# Tuning an antibody against a bacterial MIF

The target is macrophage migration inhibitory factor (MIF) from Oscillospiraceae. Its site combines helical surfaces with neighbouring loops, and the binder is an antibody Fv.

Target sequence: MPYVQVRVSVPLTQEQIEKLAAETLNSIDLIPGKSAPVTMAEIIPDCNLYFGTVDGEPCAIVDVAANNSPDSTDLKAYSKHVCKALNEIAGIELGRIYIKHHANPEWHTGRMFIE

Starting design: VH: EVQLQQSGPELVKPGASVKMSCKASGYTYTEVPDHWVKQKPGQGLEWIGYILLDFDIIKYNEKFKGKATLTSDKSSSTAYMELSSLTSEDSAVYYCAREDSFGYWGQGTLVTVSA VL: DIVMTQSPATLSVTPGDRVSLSCRASQSIGRTLHWYRQKSHESPRLLIKYADMLASGIPSRFSGSGSGSDFTLSINSVEPEDVGVYYCQNSMRVPFTFGSGTKLEIK

Modelled complex:
């Protein structure tokens, strides 16, 4: 059920988009009980994002929604992985990345309500 | 303590089918894949596919489509693999493993195909 | 399919040696690379996940590094219990392919 939305302020090639998607999906089990087969990742390039001032410097914000609220130590491992991926793949400085974690206990798939 | 307990060894004739099981205990998460892995004697590891107990989410290595069939029973926390049309090439130890990073492994099921 | 190439095939060492095992992917897999050890007559055991993260219960003498297509598993002081075959595994794309393994032996 996790949904990971990655917004970056710079253009990305299709290759960069797919690499970021792979890094955000395939590392989700750093959060105990999560797995890639039930996770959606969305990579959104060219966002009108500004951090601190209107200067055009690269920045990113990531939203991670899951059906529970894991221990912060477990969330740190996943967040560090995503930050490394944004830095290495998209060239975004670590100090210009925010990651937000959300606990959303209620989910419905195309077939059923998740209790 | 997490345990993946696999069913016992099988001695079968060519052309037959065999169904083996992998039962999890001490593991509370339900949204992670159970993987199956083949190892022929003295050889390396080959990924067969995965299944999620709670979902109709199944993925096969193309090499094993038509050979392996993965099923599950959530109420007993058990994953199953059936191998059909057995030949000597199917003689191997078959492991189950859990999580995207294969964090837990069963003890293996030895299948011997002998005329 | 992503081909995982491990070297050397066999490594003979003395206890206390620092060793490095190499794994190369045929195409970039980012950091979605795992390392396992299989002792004789046992199931594989996860050592390192996502290239450099030590799995739970694994001694700190093990470490991993690399990203993209070139990865290294290091053991900073080999112990007799480390004998076995070491496999790397791609987890970026299905099929989740394993390398052919590096057998670690004690001289």
């Amino acid at each position: 059920m996790p949904y990971v939305q990655v917004r970056v302020s710079v253009p990305l090639t299709q290759e960069q988009i797919e690499k970021l998607a792979a890094e955000t999906l395939n590392s989700i089990d750093l959060i105990p009980g999560k797995s890639a087969p039930v996770t959606m990742a969305e990579i959104i390039p060219d966002c009108n994002l500004y951090f601190g001032t209107v200067d055009g410097e690269p920045c990113a914000i990531v939203d991670v929604a899951a059906n529970n609220s894991p221990d912060s130590t477990d969330l740190k491992a996943y967040s560090k992985h995503v930050c490394k991926a944004l830095n290495e793949i998209a060239g975004i400085e670590l100090g210009r990345i925010y990651i937000k974690h959300h606990a959303n206990p209620e989910w419905h798939t195309g077939r059923m309500f998740i209790e | 303590e997490v345990q993946l307990q696999q069913s016992g060894p099988e001695l079968v004739k060519p052309g037959a089918s065999v169904k083996m099981s992998c039962k999890a205990s001490g593991y509370t998460y339900t949204e992670v894949p159970d993987h199956w892995v083949k190892q022929k004697p003295g050889q390396g590891l080959e990924w067969i596919g995965y299944i999620l107990l709670d979902f109709d989410i199944i993925k096969y290595n193309e090499k094993f489509k038509g050979k392996a069939t993965l099923t599950s029973d959530k109420s007993s926390s058990t994953a199953y693999m059936e191998l059909s049309s057995l030949t000597s090439e199917d003689s191997a130890v078959y492991y189950c493993a859990r999580e995207d990073s294969f964090g837990y492994w069963g003890q293996g099921t030895l299948v011997t195909v002998s005329a | 399919d992503i081909v995982m190439t491990q070297s050397p095939a066999t490594l003979s060492v003395t206890p206390g040696d620092r060793v490095s095992l190499s794994c190369r992917a045929s195409q970039s897999i980012g950091r979605t690379l795992h390392w396992y050890r299989q002792k004789s007559h046992e199931s594989p055991r996860l050592l390192i996940k996502y290239a450099d993260m030590l799995a739970s219960g694994i001694p700190s003498r093990f470490s991993g590094s690399g990203s993209g297509s070139d990865f290294t598993l290091s053991i900073n002081s080999v112990e007799p219990e480390d004998v076995g075959v070491y496999y790397c595994q791609n987890s970026m794309r299905v099929p989740f392919t394993f390398g052919s393994g590096t057998k670690l032996e004690i001289k």

Binder residues are marked HC (heavy chain) or LC (light chain) and numbered sequentially along each chain; unmarked residues belong to the target. Each candidate is built on and compared with the reference, the best design so far. All structures and binding effects are computed estimates that experiments would have to confirm.

## 1. LC R31S

Problem: LC Arg31 hydrogen-bonds to Glu23 through its backbone, lies against His81 and Lys84, and salt-bridges Glu88. Is LC R31S affinity-enhancing, affinity-reducing or affinity-neutral?

Solution: Affinity-neutral, by prediction, so the reference stays. Serine hydrogen-bonds to Glu23 and His81. These bonds, with less repulsion from Lys84, may offset the lost salt bridge.

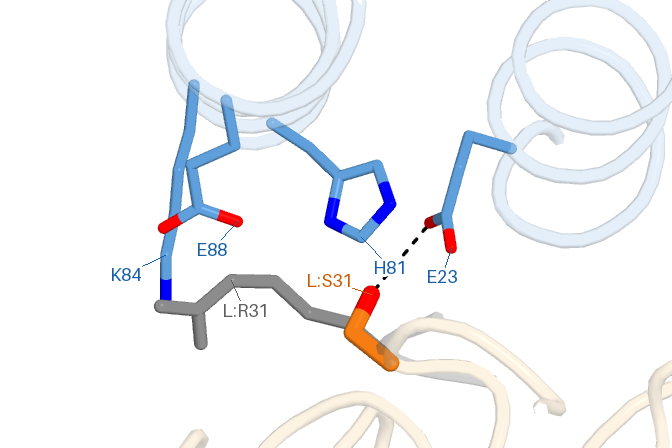
LC R31S, with the old side chain gray, the new one orange, and target Glu23, His81, Lys84 and Glu88 blue. Only one of the repeated predictions is pictured each time, with dashes for its possible hydrogen bonds; a bond that most other predictions lack is treated as absent in the text.

## 2. HC E31N + HC E99H

Problem: HC Glu31 hydrogen-bonds to Ser35 and Asn67, while HC Glu99 sits near the similarly charged Asp29. With HC E31N + HC E99H, would the binder lose grip?

Solution: Yes, its predicted grip loosens greatly. No reliable binding arrangement emerges, so contacts cannot explain the loss.

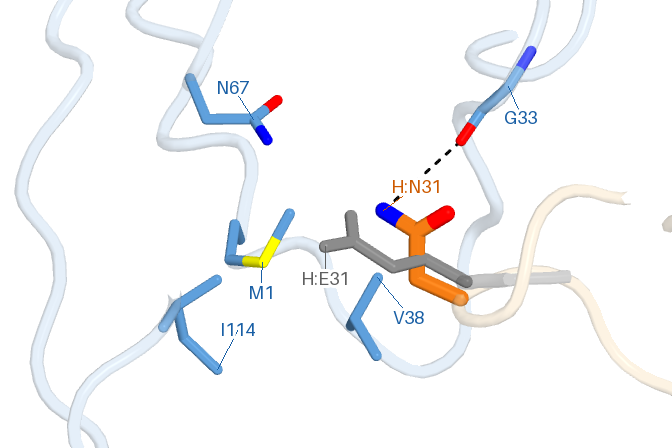
HC E31N, shown with target Met1, Gly33 and Asn67.

## 3. LC G30S

Problem: LC Gly30 only grazes Glu23. With LC G30S, would the complex be more or less stable?

Solution: More stable in the model, and this becomes the reference. Serine rests against Glu23 and hydrogen-bonds to it, while LC Arg31 gains a salt bridge there. Offering this carboxylate a donor, where glycine has no side chain, probably helps.

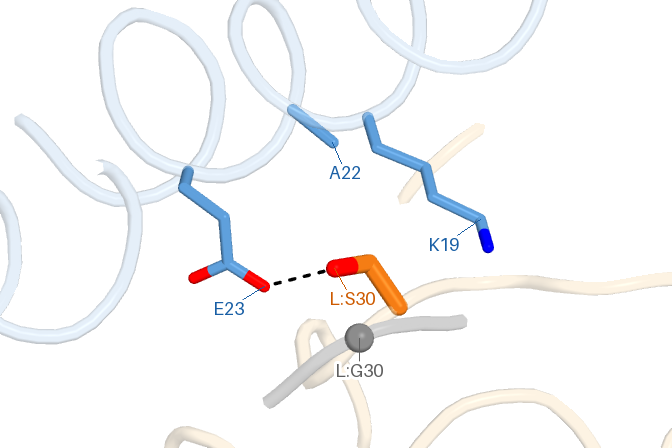
LC G30S beside target Lys19, Ala22 and Glu23.

## 4. HC E31D + HC S101G

Problem: HC Glu31 hydrogen-bonds to Asn67, and HC Ser101 to Asp29. Would HC E31D + HC S101G make a stronger or weaker binder?

Solution: Weaker, as computed. Both positions keep their backbone hydrogen bonds but lose those from their side chains. Aspartate may be too short and glycine has no hydroxyl; either could be responsible.

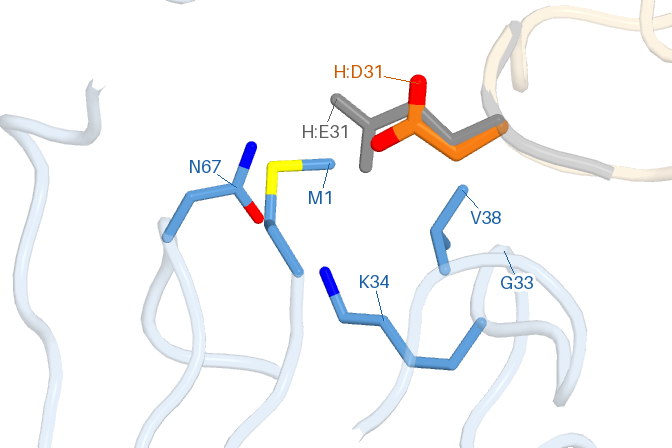
HC E31D with target Met1, Lys34 and Asn67.

## 5. HC Y29F + LC S30T + LC D52N

Problem: HC Tyr29 lies against Pro32 and Gly33, LC Ser30 bonds to Glu23, and LC Asp52 salt-bridges Lys84. Does HC Y29F + LC S30T + LC D52N enhance, reduce or preserve affinity?

Solution: It reduces predicted affinity. Phenylalanine and threonine retain the old contacts, but neutral asparagine scarcely meets Lys84. The lost salt bridge is the likeliest cause, though it is not tested alone.

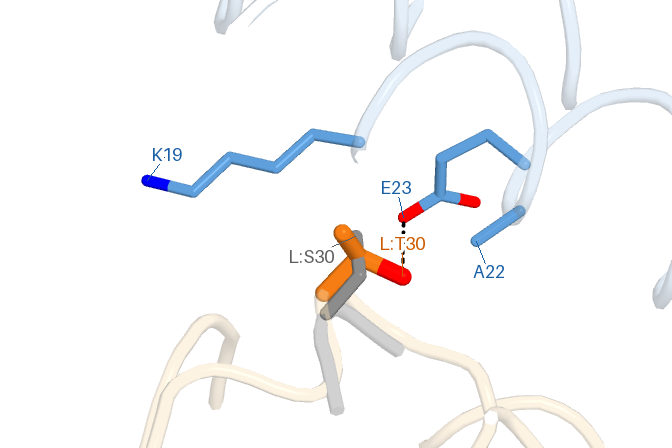
LC S30T near target Lys19, Ala22 and Glu23.

## 6. LC T32Q

Problem: LC Thr32 touches Ala22 and Asn26. Would the LC T32Q variant lose grip?

Solution: No, its modelled grip stays about the same, and the change is not kept. Glutamine hydrogen-bonds to Glu23, Ser27 and the Ala22 backbone. However, LC Arg31 trades its Glu23 salt bridge for one with Glu88 and loses a bond to His81, possibly cancelling the gain.

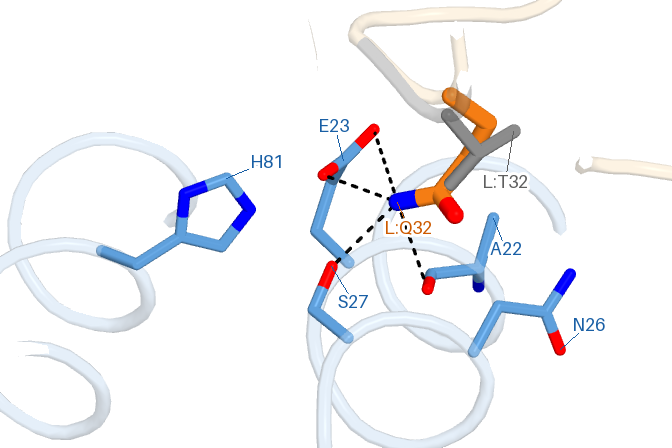
LC T32Q among target Ala22, Glu23, Asn26 and Ser27.

## 7. HC Y29M + HC D56T + HC D100N

Problem: HC Tyr29 touches Pro32 and Gly33, HC Asp56 salt-bridges Arg111, and HC Asp100 contacts Asp29, Ser35 and Ala36. Would HC Y29M + HC D56T + HC D100N leave the complex more or less stable?

Solution: Far less stable, by prediction. The binder cannot be placed with confidence, so no particular contact or change can be blamed.

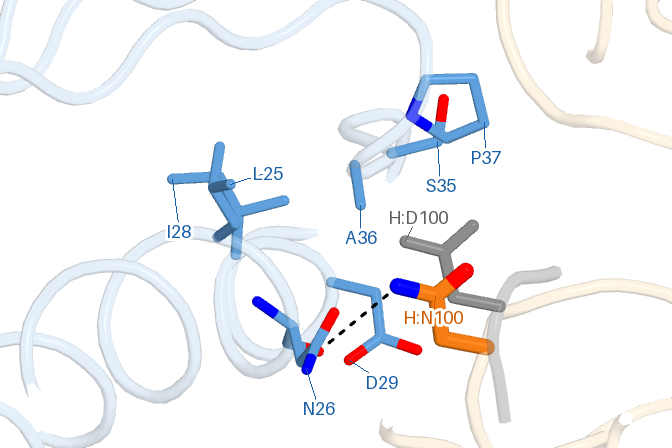
HC D100N, shown with target Asp29, Ser35 and Ala36.

## 8. LC T32Q + LC M53I + LC S91A

Problem: LC Thr32 touches Ala22 and Asn26, LC Met53 rests on Leu30, and LC Ser91 just brushes Asn26. Is the binder stronger or weaker with LC T32Q + LC M53I + LC S91A?

Solution: Stronger in the model, and all three changes enter the reference. Glutamine again bonds to Ala22, Glu23 and Ser27, isoleucine covers Leu30, and the alanine backbone hydrogen-bonds to Asn26. Since glutamine alone is neutral, the gain probably needs at least one of the other changes.

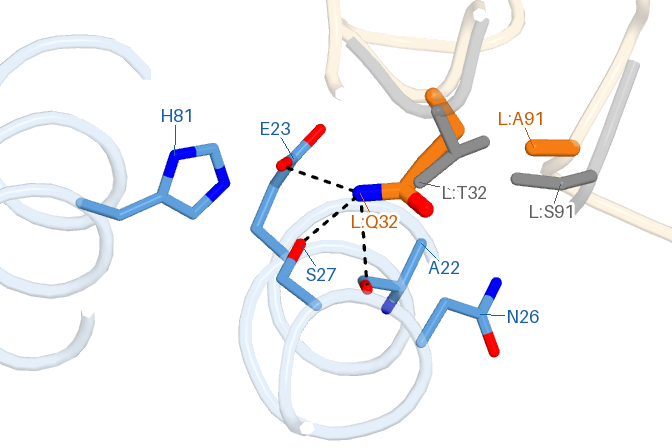
LC T32Q + LC S91A with target Ala22, Glu23, Asn26 and Ser27.

## 9. LC Y50L + LC D52V + LC M92L

Problem: LC Tyr50 spans Asn26, Ser27, Asp29 and Leu30, LC Asp52 pairs with Lys84, and LC Met92 contacts Ala22 and Asn26. How would you categorise the effect of LC Y50L + LC D52V + LC M92L on affinity?

Solution: Affinity-reducing, as computed. LC Leu50 misses Asn26 and Asp29, valine makes no lasting contact, and LC Leu92 leaves Ala22. Poorer packing and the missing salt bridge may both contribute.

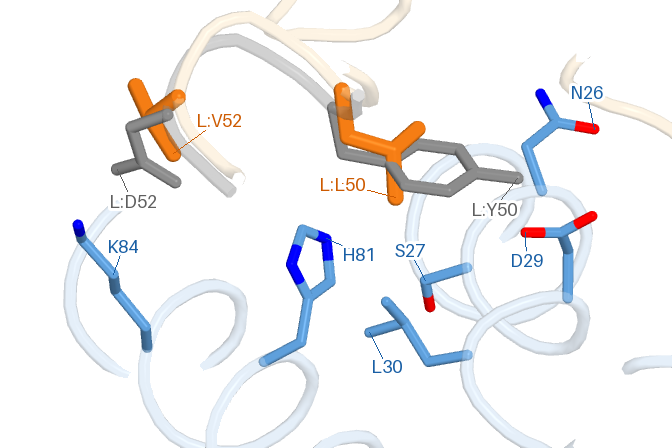
LC Y50L + LC D52V with target Asn26, Asp29, Leu30 and Lys84.

## 10. HC P33K + HC D100N + LC S28D

Problem: HC Pro33 grazes Ser35 and Pro37, HC Asp100 hydrogen-bonds to Asp29 and Ala36, and LC Ser28 hardly reaches Lys19. Would HC P33K + HC D100N + LC S28D cost the binder grip?

Solution: Yes, its predicted grip loosens sharply. Lysine meets Pro37 and LC Asp28 salt-bridges Lys19, but HC Asn100 exchanges the old bonds for one to the Asn26 backbone. HC Glu31 also releases Asn67, suggesting a disturbed heavy-chain fit.

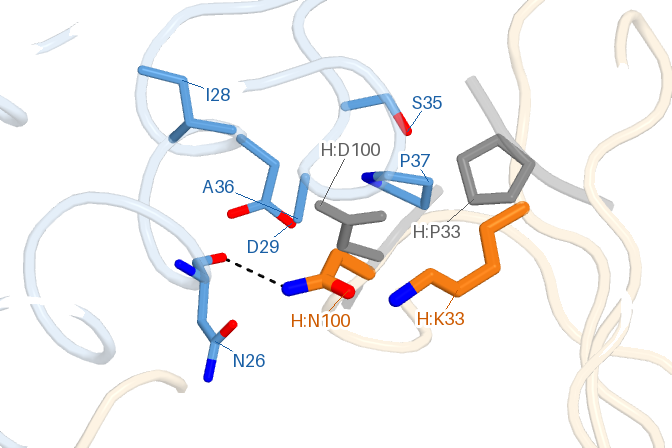
HC D100N + HC P33K with target Asp29, Ser35, Ala36 and Pro37.

## 11. LC R31P

Problem: LC Arg31 bonds to Glu23 through its backbone, touches Lys84 and pairs with Glu88. Would LC R31P make the complex more or less stable?

Solution: Much less stable in the model. Proline merely touches Glu23, and LC Ser30 loses its hold there. Serine is tolerated in candidate 1 without the salt bridge, so proline's missing backbone NH and rigid ring are the likely trouble.

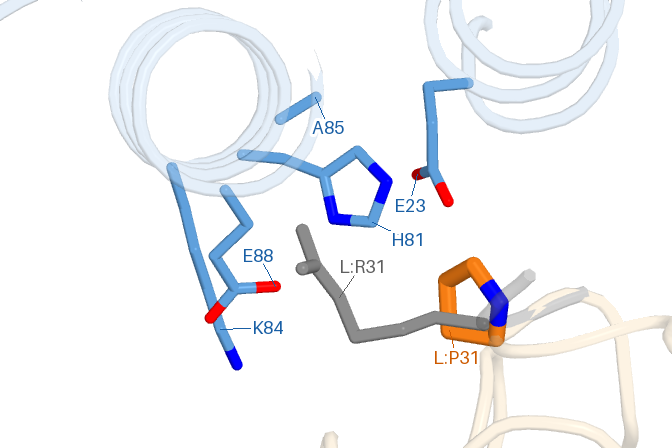
LC R31P near target Glu23, Lys84 and Glu88.

## 12. LC S30G + LC Q32S + LC M92Y

Problem: LC Ser30 bonds to Glu23, LC Gln32 to Ala22, Glu23 and Ser27, and LC Met92 contacts Ala22 and Asn26. Would LC S30G + LC Q32S + LC M92Y give a stronger or weaker binder?

Solution: Weaker, by prediction. Tyrosine keeps methionine's contacts, but glycine only skims Glu23 and serine engages just Asn26. Thinner hydrogen bonding around Glu23 is a plausible cause.

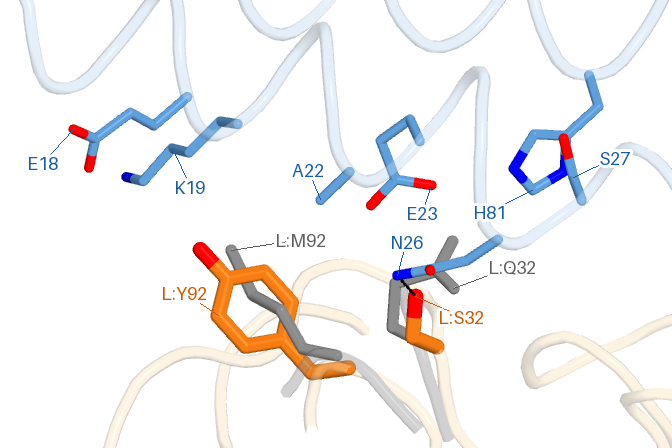
LC Q32S + LC M92Y with target Ala22, Glu23 and Asn26.

## 13. LC Q32Y

Problem: LC Gln32 hydrogen-bonds to Ala22, Glu23 and Ser27. Is LC Q32Y affinity-enhancing, affinity-reducing or affinity-neutral?

Solution: Strongly affinity-reducing, as computed. Tyrosine bonds to Ala22, Glu23 and His81 but not Ser27, while LC Ser30 and HC Phe55 lose packing. The bulky ring may shift the binder despite its own hydrogen bonds.

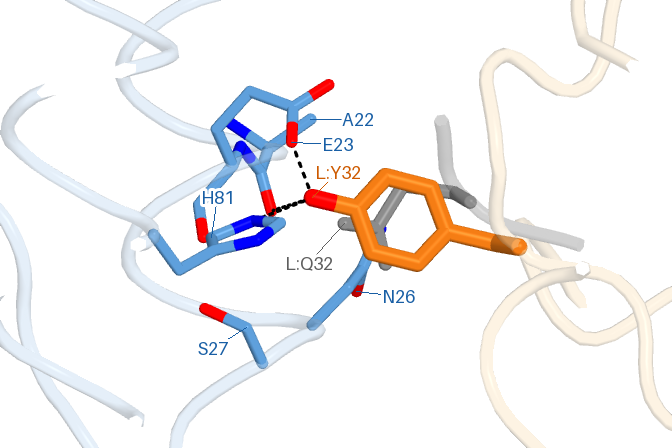
LC Q32Y among target Ala22, Glu23, Ser27 and His81.

## 14. LC S30G + LC A91G

Problem: LC Ser30 contacts Lys19 and Glu23, and the LC Ala91 backbone bonds to Asn26. Would the LC S30G + LC A91G variant lose grip?

Solution: Yes, its grip is expected to loosen. Both glycines make only faint contact. Lost hydrogen bonds and floppier loops could each matter.

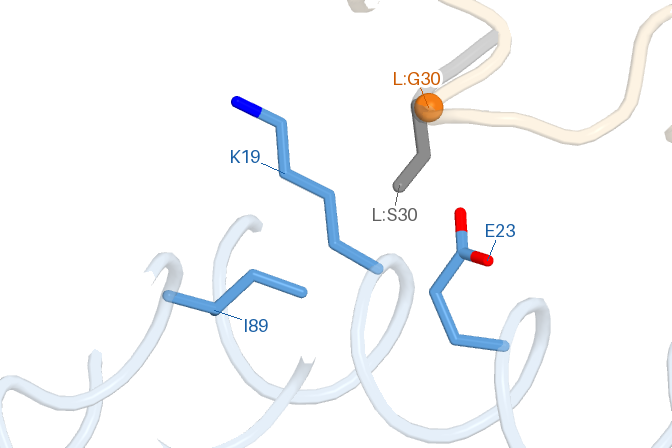
LC S30G with target Lys19, Glu23 and Ile89.

## 15. HC E31S + HC D100S

Problem: HC Glu31 reaches Met1, Ser35 and Asn67, while HC Asp100 contacts Asp29, Ser35 and Ala36. With HC E31S + HC D100S, is the complex more or less stable?

Solution: Less stable, by prediction. HC Ser31 retains only Ser35, and HC Ser100 only Asp29. The lost contacts apparently outweigh any relief of repulsion from Asp29.

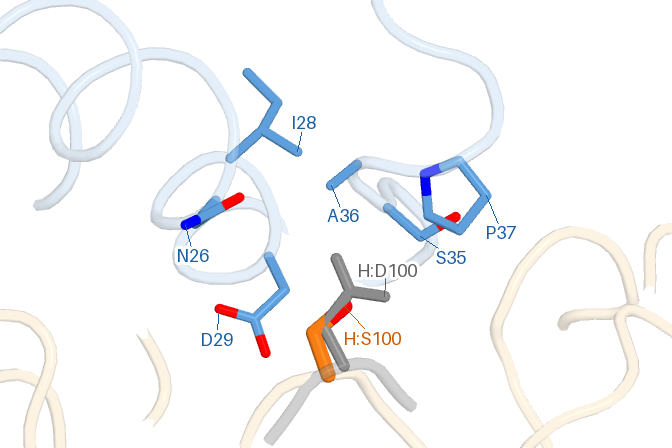
HC D100S beside target Asp29, Ser35 and Ala36.

## 16. LC Q32R

Problem: LC Gln32 bonds to Ala22, Ser27 and the acidic Glu23. Would you call the LC Q32R variant a stronger or weaker binder?

Solution: Far weaker in the model. Arginine keeps the Ala22 bond, loses the others and forms no salt bridge. LC Ser30 and HC Phe55 lose packing as they do with tyrosine, again suggesting too little room.

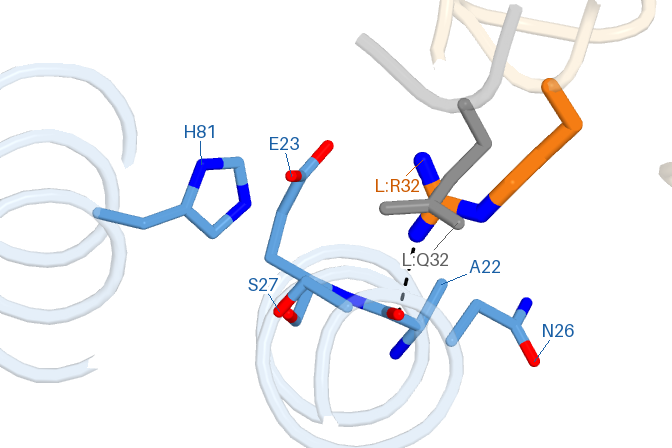
LC Q32R among target Ala22, Glu23, Asn26 and Ser27.

## 17. LC Y50F + LC M92F

Problem: LC Tyr50 covers Ser27 and Leu30 and hydrogen-bonds to Asn26 and Asp29, while LC Met92 contacts Ala22 and Asn26. Does LC Y50F + LC M92F enhance, reduce or preserve affinity?

Solution: It enhances predicted affinity and becomes the reference. LC Phe50 gives up the hydrogen bonds but extends its packing to His81, and LC Phe92 keeps methionine's contacts. LC Gln32 now bonds to Asn26 and LC Lys49 salt-bridges Asp29, perhaps standing in for the hydroxyl. Neither change can be credited alone.

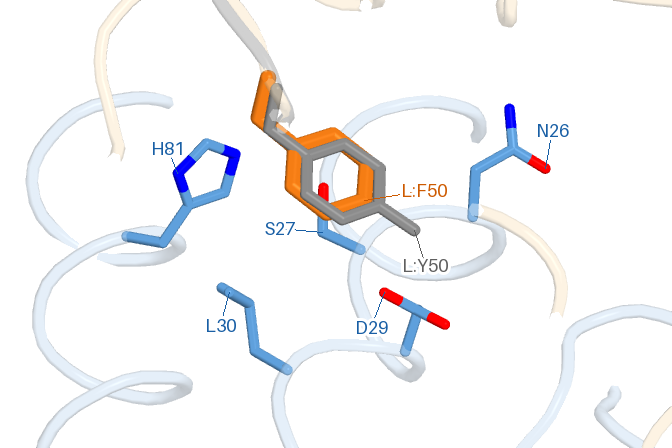
LC Y50F with target Asn26, Asp29, Leu30 and His81.

## What does this target want?

The best design is candidate 17, predicted to bind far better than the start. It carries LC G30S + LC T32Q + LC Y50F + LC M53I + LC S91A + LC M92F.

Final design: VH: EVQLQQSGPELVKPGASVKMSCKASGYTYTEVPDHWVKQKPGQGLEWIGYILLDFDIIKYNEKFKGKATLTSDKSSSTAYMELSSLTSEDSAVYYCAREDSFGYWGQGTLVTVSA VL: DIVMTQSPATLSVTPGDRVSLSCRASQSISRQLHWYRQKSHESPRLLIKFADILASGIPSRFSGSGSGSDFTLSINSVEPEDVGVYYCQNAFRVPFTFGSGTKLEIK

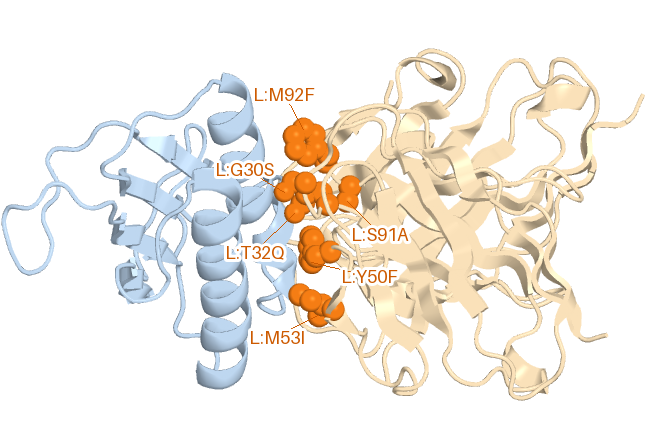
The final complex, with the target pale blue, the binder pale orange and changed side chains as orange spheres.

Along the helix bearing Glu23 and Asn26, the predictions favor modestly sized hydrogen-bond donors, LC Ser30 and LC Gln32, supported by backbone bonds from LC positions 31, 91 and 92. Nonpolar LC Phe50, LC Ile53 and LC Phe92 cover the surface from Ala22 to Leu30, while LC Lys49 and LC Asp52 supply opposite charges for Asp29 and Lys84.

On the heavy chain, they favor the starting residues: HC Glu31, HC Asp100 and HC Ser101 for hydrogen bonds, and hydrophobic side chains such as HC Tyr29, HC Leu52 and HC Phe55 against the target's loops.

The clearest things to avoid are proline at LC position 31 and tyrosine or arginine at LC position 32. Candidates that replace HC Glu31, HC Asp100 or LC Asp52 also consistently have weaker predicted binding, although those changes always come with others.